The target is a bacterial rubrerythrin diiron-binding domain-containing protein.

Target sequence: MTTDNERESLAATFERHADEEGKILAEYRTLAEKMGDSDAGFLVDQILTEEEMHHLLLRTMAKWLRERPSGAGRTIPAQANRDELLRLTQTLRRHEQETINACRSLKAGLPGDDGDLLTTLLDAMALDSEKHHRLLQAVEGMLKP

Starting minibinder sequence: ESEILRKLKAHKANLEDGLEDLRKMKALVGDGSMLGFLTKLLIMEEKSQIKIVNFMIKRAEKREREREREQ

Here is the predicted structure of the unmutated complex.
Amino acid sequence: MTTDNERESLAATFERHADEEGKILAEYRTLAEKMGDSDAGFLVDQILTEEEMHHLLLRTMAKWLRERPSGAGRTIPAQANRDELLRLTQTLRRHEQETINACRSLKAGLPGDDGDLLTTLLDAMALDSEKHHRLLQAVEGMLKP
Amino acid sequence: ESEILRKLKAHKANLEDGLEDLRKMKALVGDGSMLGFLTKLLIMEEKSQIKIVNFMIKRAEKREREREREQ
């Protein structure tokens, strides 16, 4: 489907974006330090954390694109570890659903004087937990025969 | 305690339980695998959610102290 040339070009693109984000991370870190212990500083800290995860993801995808043609098949965990990993994954999926439900319940009960900031944070947490639930669904699929 | 503060503390406890489960998963998964990467990412995100809940708890506690002074 994708040629070796196309995989290398895509991997190089991910690496260039990761390099650019590394420079942006330094700027976010400086901004967070200047804002200190303020509401805006807390929000910038959360953005910095997301950018660090995005940077790691880009580097990892480039690595996977370059290493897949080496002929290595998918690595499947040992059977004993797979069963325990599956149980943990299923427990974690339930936890993420509980987090989504908690965010919605908390949002509905918010007092009006802090509603915009706390609503924003609860919305962000619910979105992250939906992402985690989807990632864990993929993990569970990898662990099942 | 207000209902909001109680719910926030309960949610924090749930997130901490999730973090413990993720650490168990990390101990079982080898480095350099897709599962190892996903577990590392999930741990980073769980810690971020705990920070957000702690921020909200601090604000809820401050509001309770201010409300009590106004009475």

All structures and changes in binding described here were computed from modelled interfaces, not measured.

The first variant changed the binder's leucine 28 to lysine and phenylalanine 37 to leucine. Leu28 had rested on the target's Glu84 and Leu85, and Phe37 on its Leu56, Leu57, Thr60 and Trp64. The predicted interface was plausibly as stable as before. Lys28 added a salt bridge to Glu84, while Leu37 kept only Thr60, so a gain may have offset a loss. The starting design remained the template.

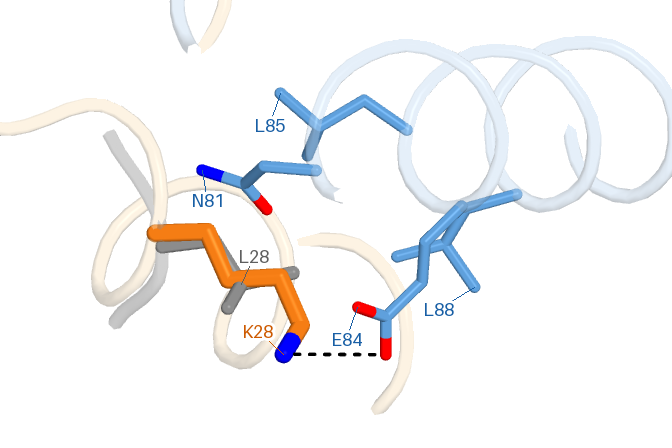
Leucine 28 to lysine, with the old side chain gray, the new one orange, and the target's Asn81, Glu84, Leu85 and Leu88 blue. These views use one predicted model apiece and draw its polar contacts as dashes; only those that persist from model to model count as bonds in the text.

Next, leucine 28 to isoleucine was tried alone, against the same target pair. This substitution had no predicted effect on binding. Ile28 also lay on Glu84 and Leu85, suggesting that either isomer could cover them.

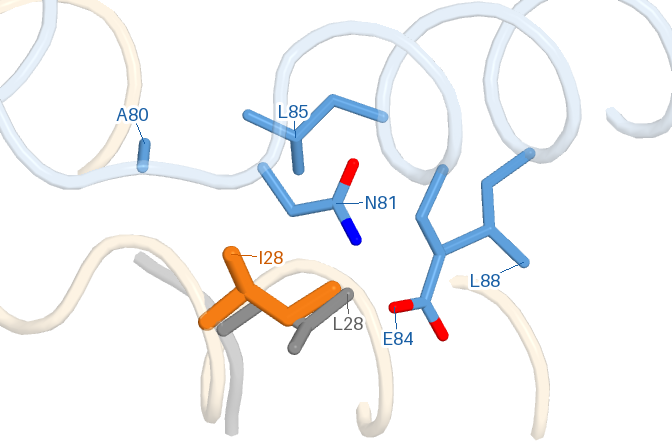
Leucine 28 to isoleucine, beside the target's Asn81, Glu84, Leu85 and Leu88.

Serine 33 to threonine altered a binder loop residue with no steady target contact. The variant was expected to prove an equivalent binder. Thr33 only grazed the target's Ala72, Gly73 and Thr75, probably too lightly to matter.

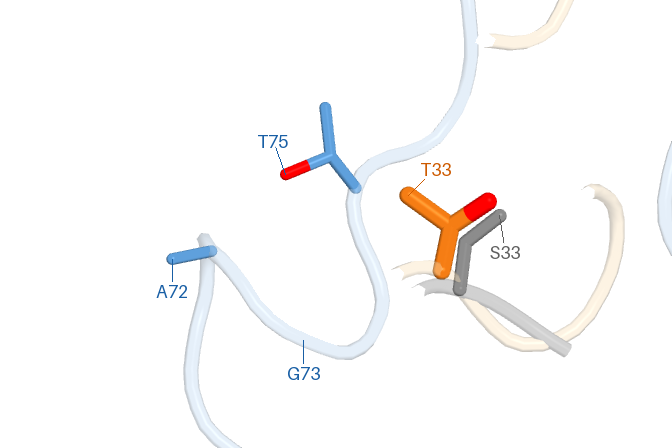
Serine 33 to threonine, with the target's Ala72, Gly73 and Thr75.

Leucine 35 to alanine was paired with glutamate 45 to aspartate in the binder's second helix. Leu35 had touched the target's Val139. Glu45 had lain against Met53, hydrogen-bonded to His132 and formed a salt bridge with Lys131, though close to the like-charged Glu50 and Asp128. Predicted binding deteriorated, and the variant was dropped. It could not be placed reliably on the target, so no new contacts could be read. Both side chains were shorter, and either might have lost its reach.

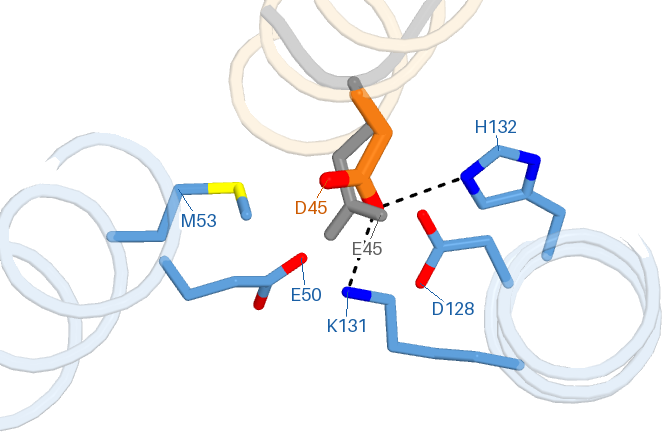
Glutamate 45 to aspartate, among the target's Glu50, Met53, Asp128, Lys131 and His132.

Glycine 18 to alanine fell in the first helix, where the glycine had only brushed the target's Leu92 and His95. The modelled interface was plausibly more stable. Ala18 settled against His95; its methyl group probably filled a small gap, and alanine also favors a helix more than glycine does. This variant became the template.

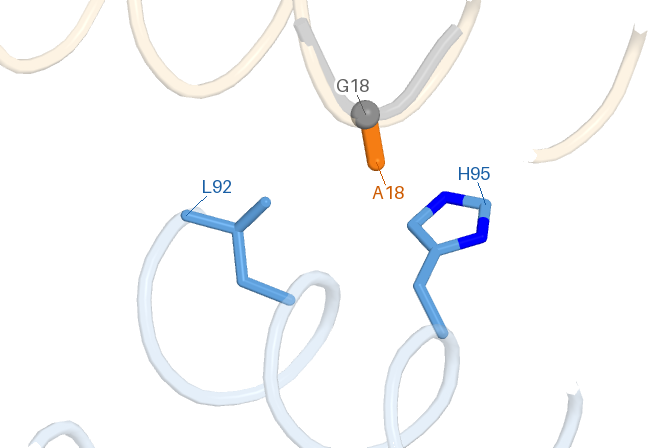
Glycine 18 to alanine, facing the target's Leu92 and His95.

Phenylalanine 37 to tyrosine modified a ring that now lay on the target's Leu56, Leu57 and Thr60. The substitution left predicted binding about the same. Tyr37 retained only Thr60, hinting that the leucine contacts contributed little.

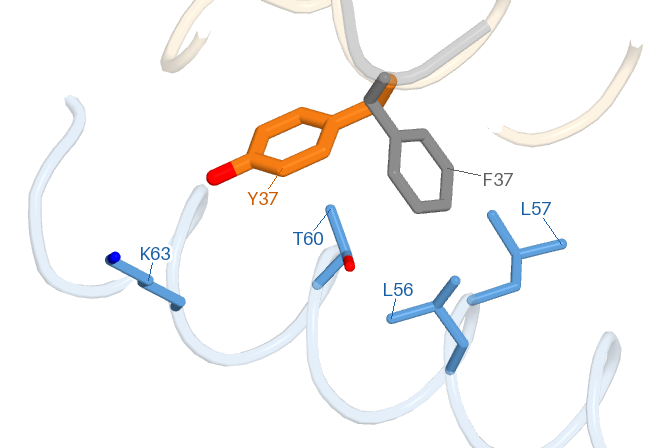
Phenylalanine 37 to tyrosine, near the target's Leu56, Leu57, Thr60 and Lys63.

Serine 33 to threonine was then tried on this template, where the serine skimmed the target's Thr75. The result was predicted to be an equivalent binder. Thr33 pressed more closely on Thr75, but this loop contact apparently counted for little.

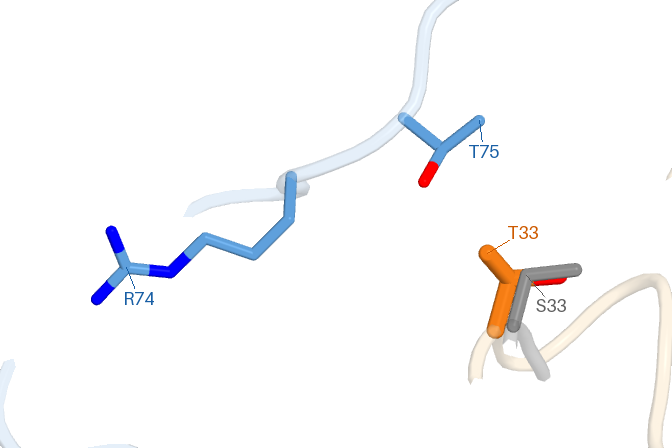
Serine 33 to threonine, next to the target's Arg74 and Thr75.

Phenylalanine 37 to tyrosine returned alongside phenylalanine 55 to tyrosine. Phe37 had its leucine and threonine partners, while Phe55 had covered the target's Phe42, Leu117 and Leu121. Modelled binding probably persisted unchanged. Tyr37 touched Thr60 and hydrogen-bonded to the target's Lys63, losing both leucines, and Tyr55 hydrogen-bonded to its Asp39, losing Leu117. The new polar bonds may simply have replaced nonpolar contact.

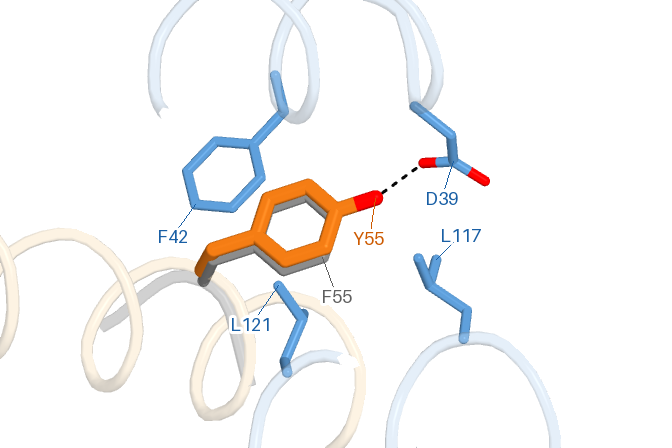
Phenylalanine 55 to tyrosine, with the target's Asp39, Phe42, Leu117 and Leu121.

Lysine 7 to arginine came with aspartate 17 to glutamate. Lys7 had hydrogen-bonded to the target's Ser105 and leaned on Leu106, while Asp17 had scarcely reached His95. The computed interface was about as stable as before. Arg7 kept the same partners and Glu17 stayed marginal, as might be expected of substitutions that preserve charge.

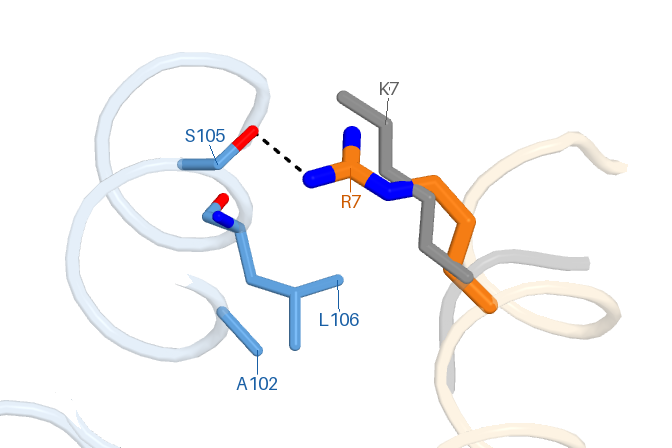
Lysine 7 to arginine, by the target's Ala102, Ser105 and Leu106.

Leucine 22 to tryptophan was combined with glutamate 45 to histidine. Leu22 had touched the target's Leu92, and Glu45 had bridged to Lys131 amid acidic neighbors. Together they had no evident effect on predicted binding. Trp22 additionally reached the target's Leu136, and His45 traded the salt bridge for a hydrogen bond to Asp128. The binder's Leu38, however, lost the target's Val139 and Met142, so any benefits may have been cancelled.

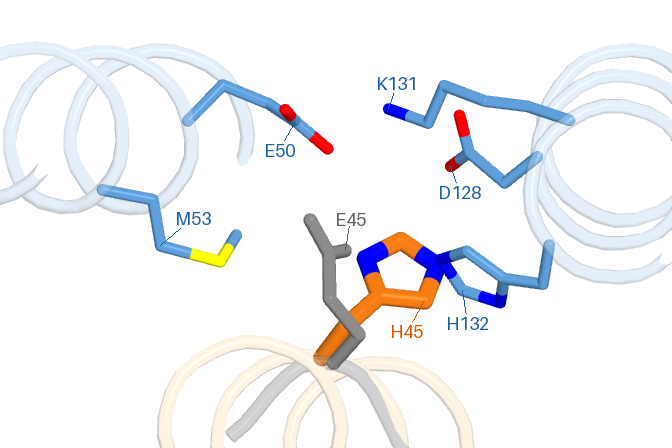
Glutamate 45 to histidine, among the target's Glu50, Met53, Asp128, Lys131 and His132.

Isoleucine 4 to valine accompanied phenylalanine 55 to tyrosine. Ile4 had rested on the target's Gly109, and Phe55 on Phe42, Leu117 and Leu121. An equivalent binder was predicted. Val4 only grazed the target's Leu106, Gly109 and Leu110, while Tyr55 again exchanged Leu117 for Asp39. The isoleucine had perhaps offered little to lose.

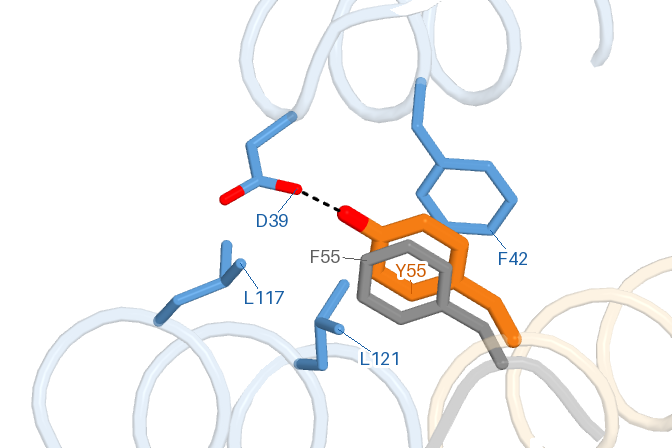
Phenylalanine 55 to tyrosine, beside the target's Asp39, Phe42, Leu117 and Leu121.

Lysine 7 to arginine was next joined by methionine 34 to phenylalanine. Lys7 had engaged the target's Ser105 and Leu106, and Met34 its Trp64 and Met142. Binding probably held steady in the model. Both new residues kept the old partners, so the extra bulk seemingly found nothing more to grip.

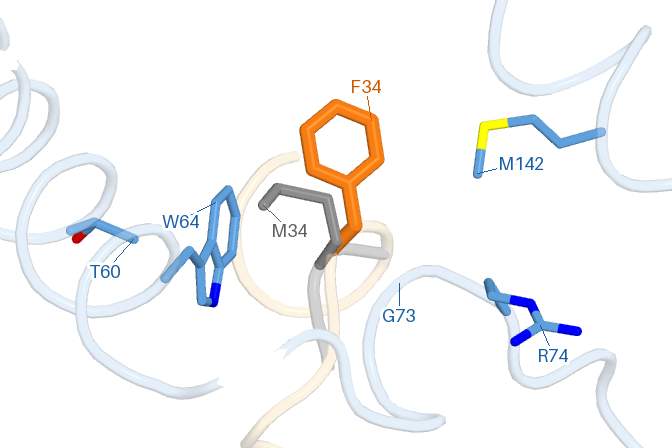
Methionine 34 to phenylalanine, near the target's Thr60, Trp64 and Met142.

Isoleucine 4 to phenylalanine and leucine 41 to tyrosine placed a ring on each helix. Ile4 had lain only on the target's Gly109, and Leu41 only on Met53. The predicted interface was far more stable. Phe4 spread across the target's Leu106, Leu110, Pro111 and Leu118, while Tyr41 kept Met53 and added Leu135. The binder's Lys51 also gained a salt bridge to the target's Asp45. The rings probably buried nonpolar surface that the smaller residues had missed, although neither was tested alone. Both entered the template.

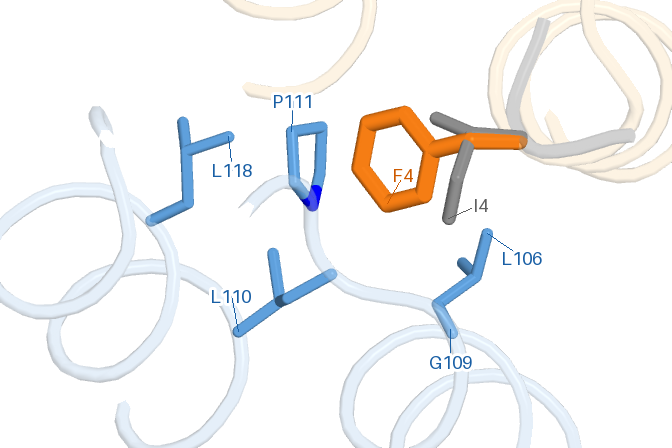
Isoleucine 4 to phenylalanine, with the target's Leu106, Gly109, Leu110, Pro111 and Leu118.

Methionine 25 to leucine was made with leucine 35 to valine. Met25 had spanned the target's Leu85, Leu88 and Leu92, and Leu35 had touched Val139 and Leu143. The pair impaired predicted binding and was discarded. Leu25 kept only Leu85, Val35 shifted to the target's Met142, and the binder's Lys51 lost its salt bridge. Shorter side chains probably covered these hydrophobic patches less well, though the cost could not be assigned to either.

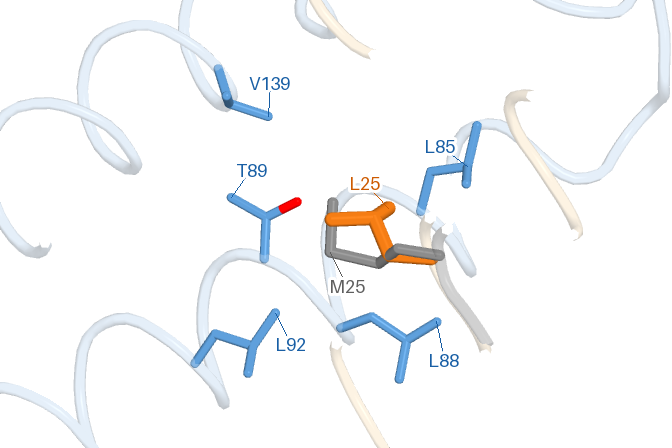
Methionine 25 to leucine, facing the target's Leu85, Leu88 and Leu92.

Phenylalanine 55 to glutamate went with arginine 59 to glutamine. Phe55 had covered the target's Phe42, Leu117 and Leu121, and Arg59 had formed salt bridges with Asp39 and Asp114. The variant was predicted to be a far inferior binder. Glu55 retained only Phe42, and Gln59 lay on the target's Leu117 and Leu118 without the salt bridges. Putting an acid on a greasy patch while removing a positive charge beside target aspartates was likely costly. The template stood.

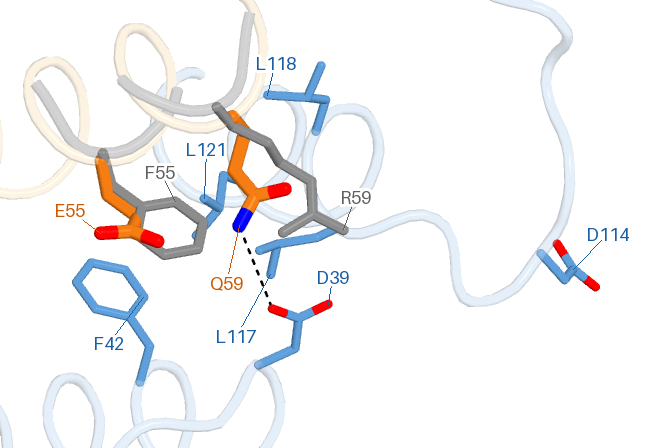
Phenylalanine 55 to glutamate and arginine 59 to glutamine, with the target's Asp39, Phe42, Asp114, Leu117, Leu118 and Leu121.

Histidine 11 to leucine was coupled with serine 48 to asparagine. His11 had sat on the target's Thr99 and Ala102, while Ser48 had made only glancing contact with Gln46 and Thr49. Predicted binding improved. Leu11 kept the same partners, Asn48 hydrogen-bonded to Gln46 and rested on Thr49, and the binder's Asn14 gained hydrogen bonds to the target's His95. Leucine may have suited the small, largely nonpolar patch, and the longer amide may have reached its partner more easily. Both were carried into the template, their separate shares unknown.

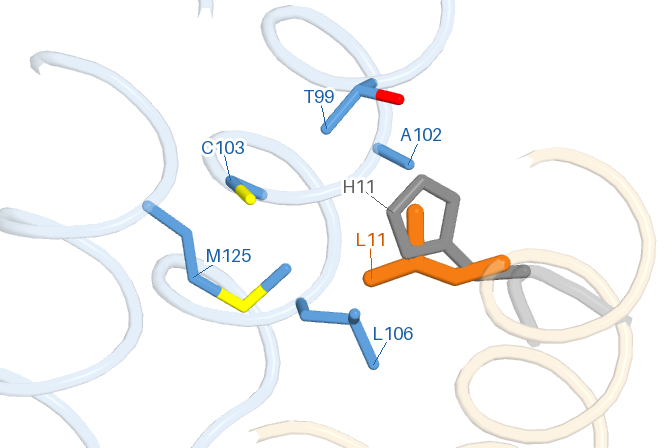
Histidine 11 to leucine, near the target's Thr99, Ala102 and Leu106.

Leucine 42 to glutamine was tested with methionine 56 to tyrosine. Leu42 had nestled against the target's His132, Leu135 and Leu136, and Met56 against Leu118, Leu121 and Leu122. The modelled interface was plausibly less stable. Gln42 hydrogen-bonded to the target's Glu96 but lost both leucines. Tyr56 kept its partners and bonded to the backbone of Leu118, which the binder's Phe4 no longer touched. The hydrogen bonds apparently did not repay the lost hydrophobic contact, and the variant was set aside.

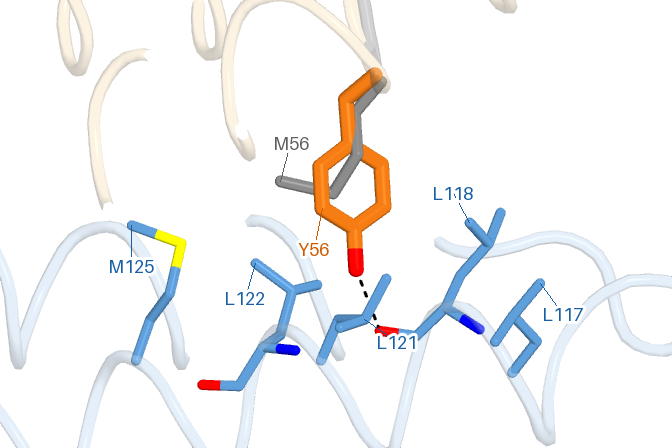
Methionine 56 to tyrosine, among the target's Leu118, Leu121 and Leu122.

The best design therefore carried isoleucine 4 to phenylalanine, histidine 11 to leucine, glycine 18 to alanine, leucine 41 to tyrosine and serine 48 to asparagine. It was predicted to bind far better than the starting design, through a confidently modelled interface.

Final sequence: ESEFLRKLKALKANLEDALEDLRKMKALVGDGSMLGFLTKYLIMEEKNQIKIVNFMIKRAEKREREREREQ

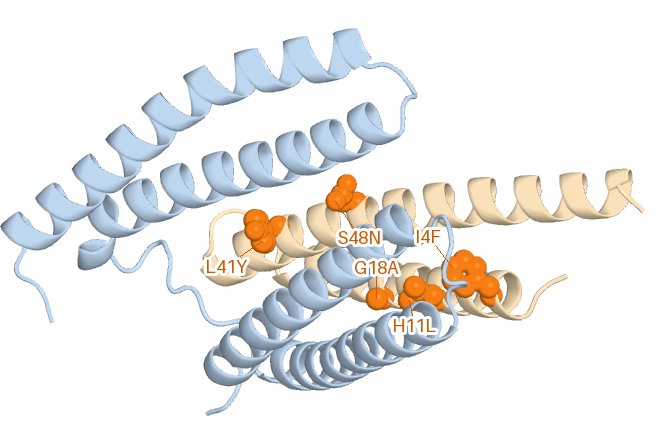
The final complex, with the target pale blue, the binder pale orange and the side chains that differ from the start as orange spheres.

Overall, the predictions favored broad hydrophobic coverage by both binder helices. On the first, that meant an aromatic ring at position 4 against the target's Leu106, Leu110 and Leu118, leucine at 11, alanine at 18 against His95, and methionine at 25 by Leu85. On the second, it meant leucines at 35 and 42, tyrosine at 41 over the target's Met53 and Leu135, an aromatic ring at 55 on Phe42 and Leu121, and methionine at 56. The favored polar partners were asparagine at 48 for the target's Gln46 and arginine at 59 for its Asp39. Binder positions 7, 28, 33, 34 and 37 tolerated the alternatives tried without predicted gain. Although most of this evidence came from paired substitutions, the predictions argued against shortening side chains at 25, 35 and 45, making 42 or 55 strongly polar, or removing the positive charge at 59.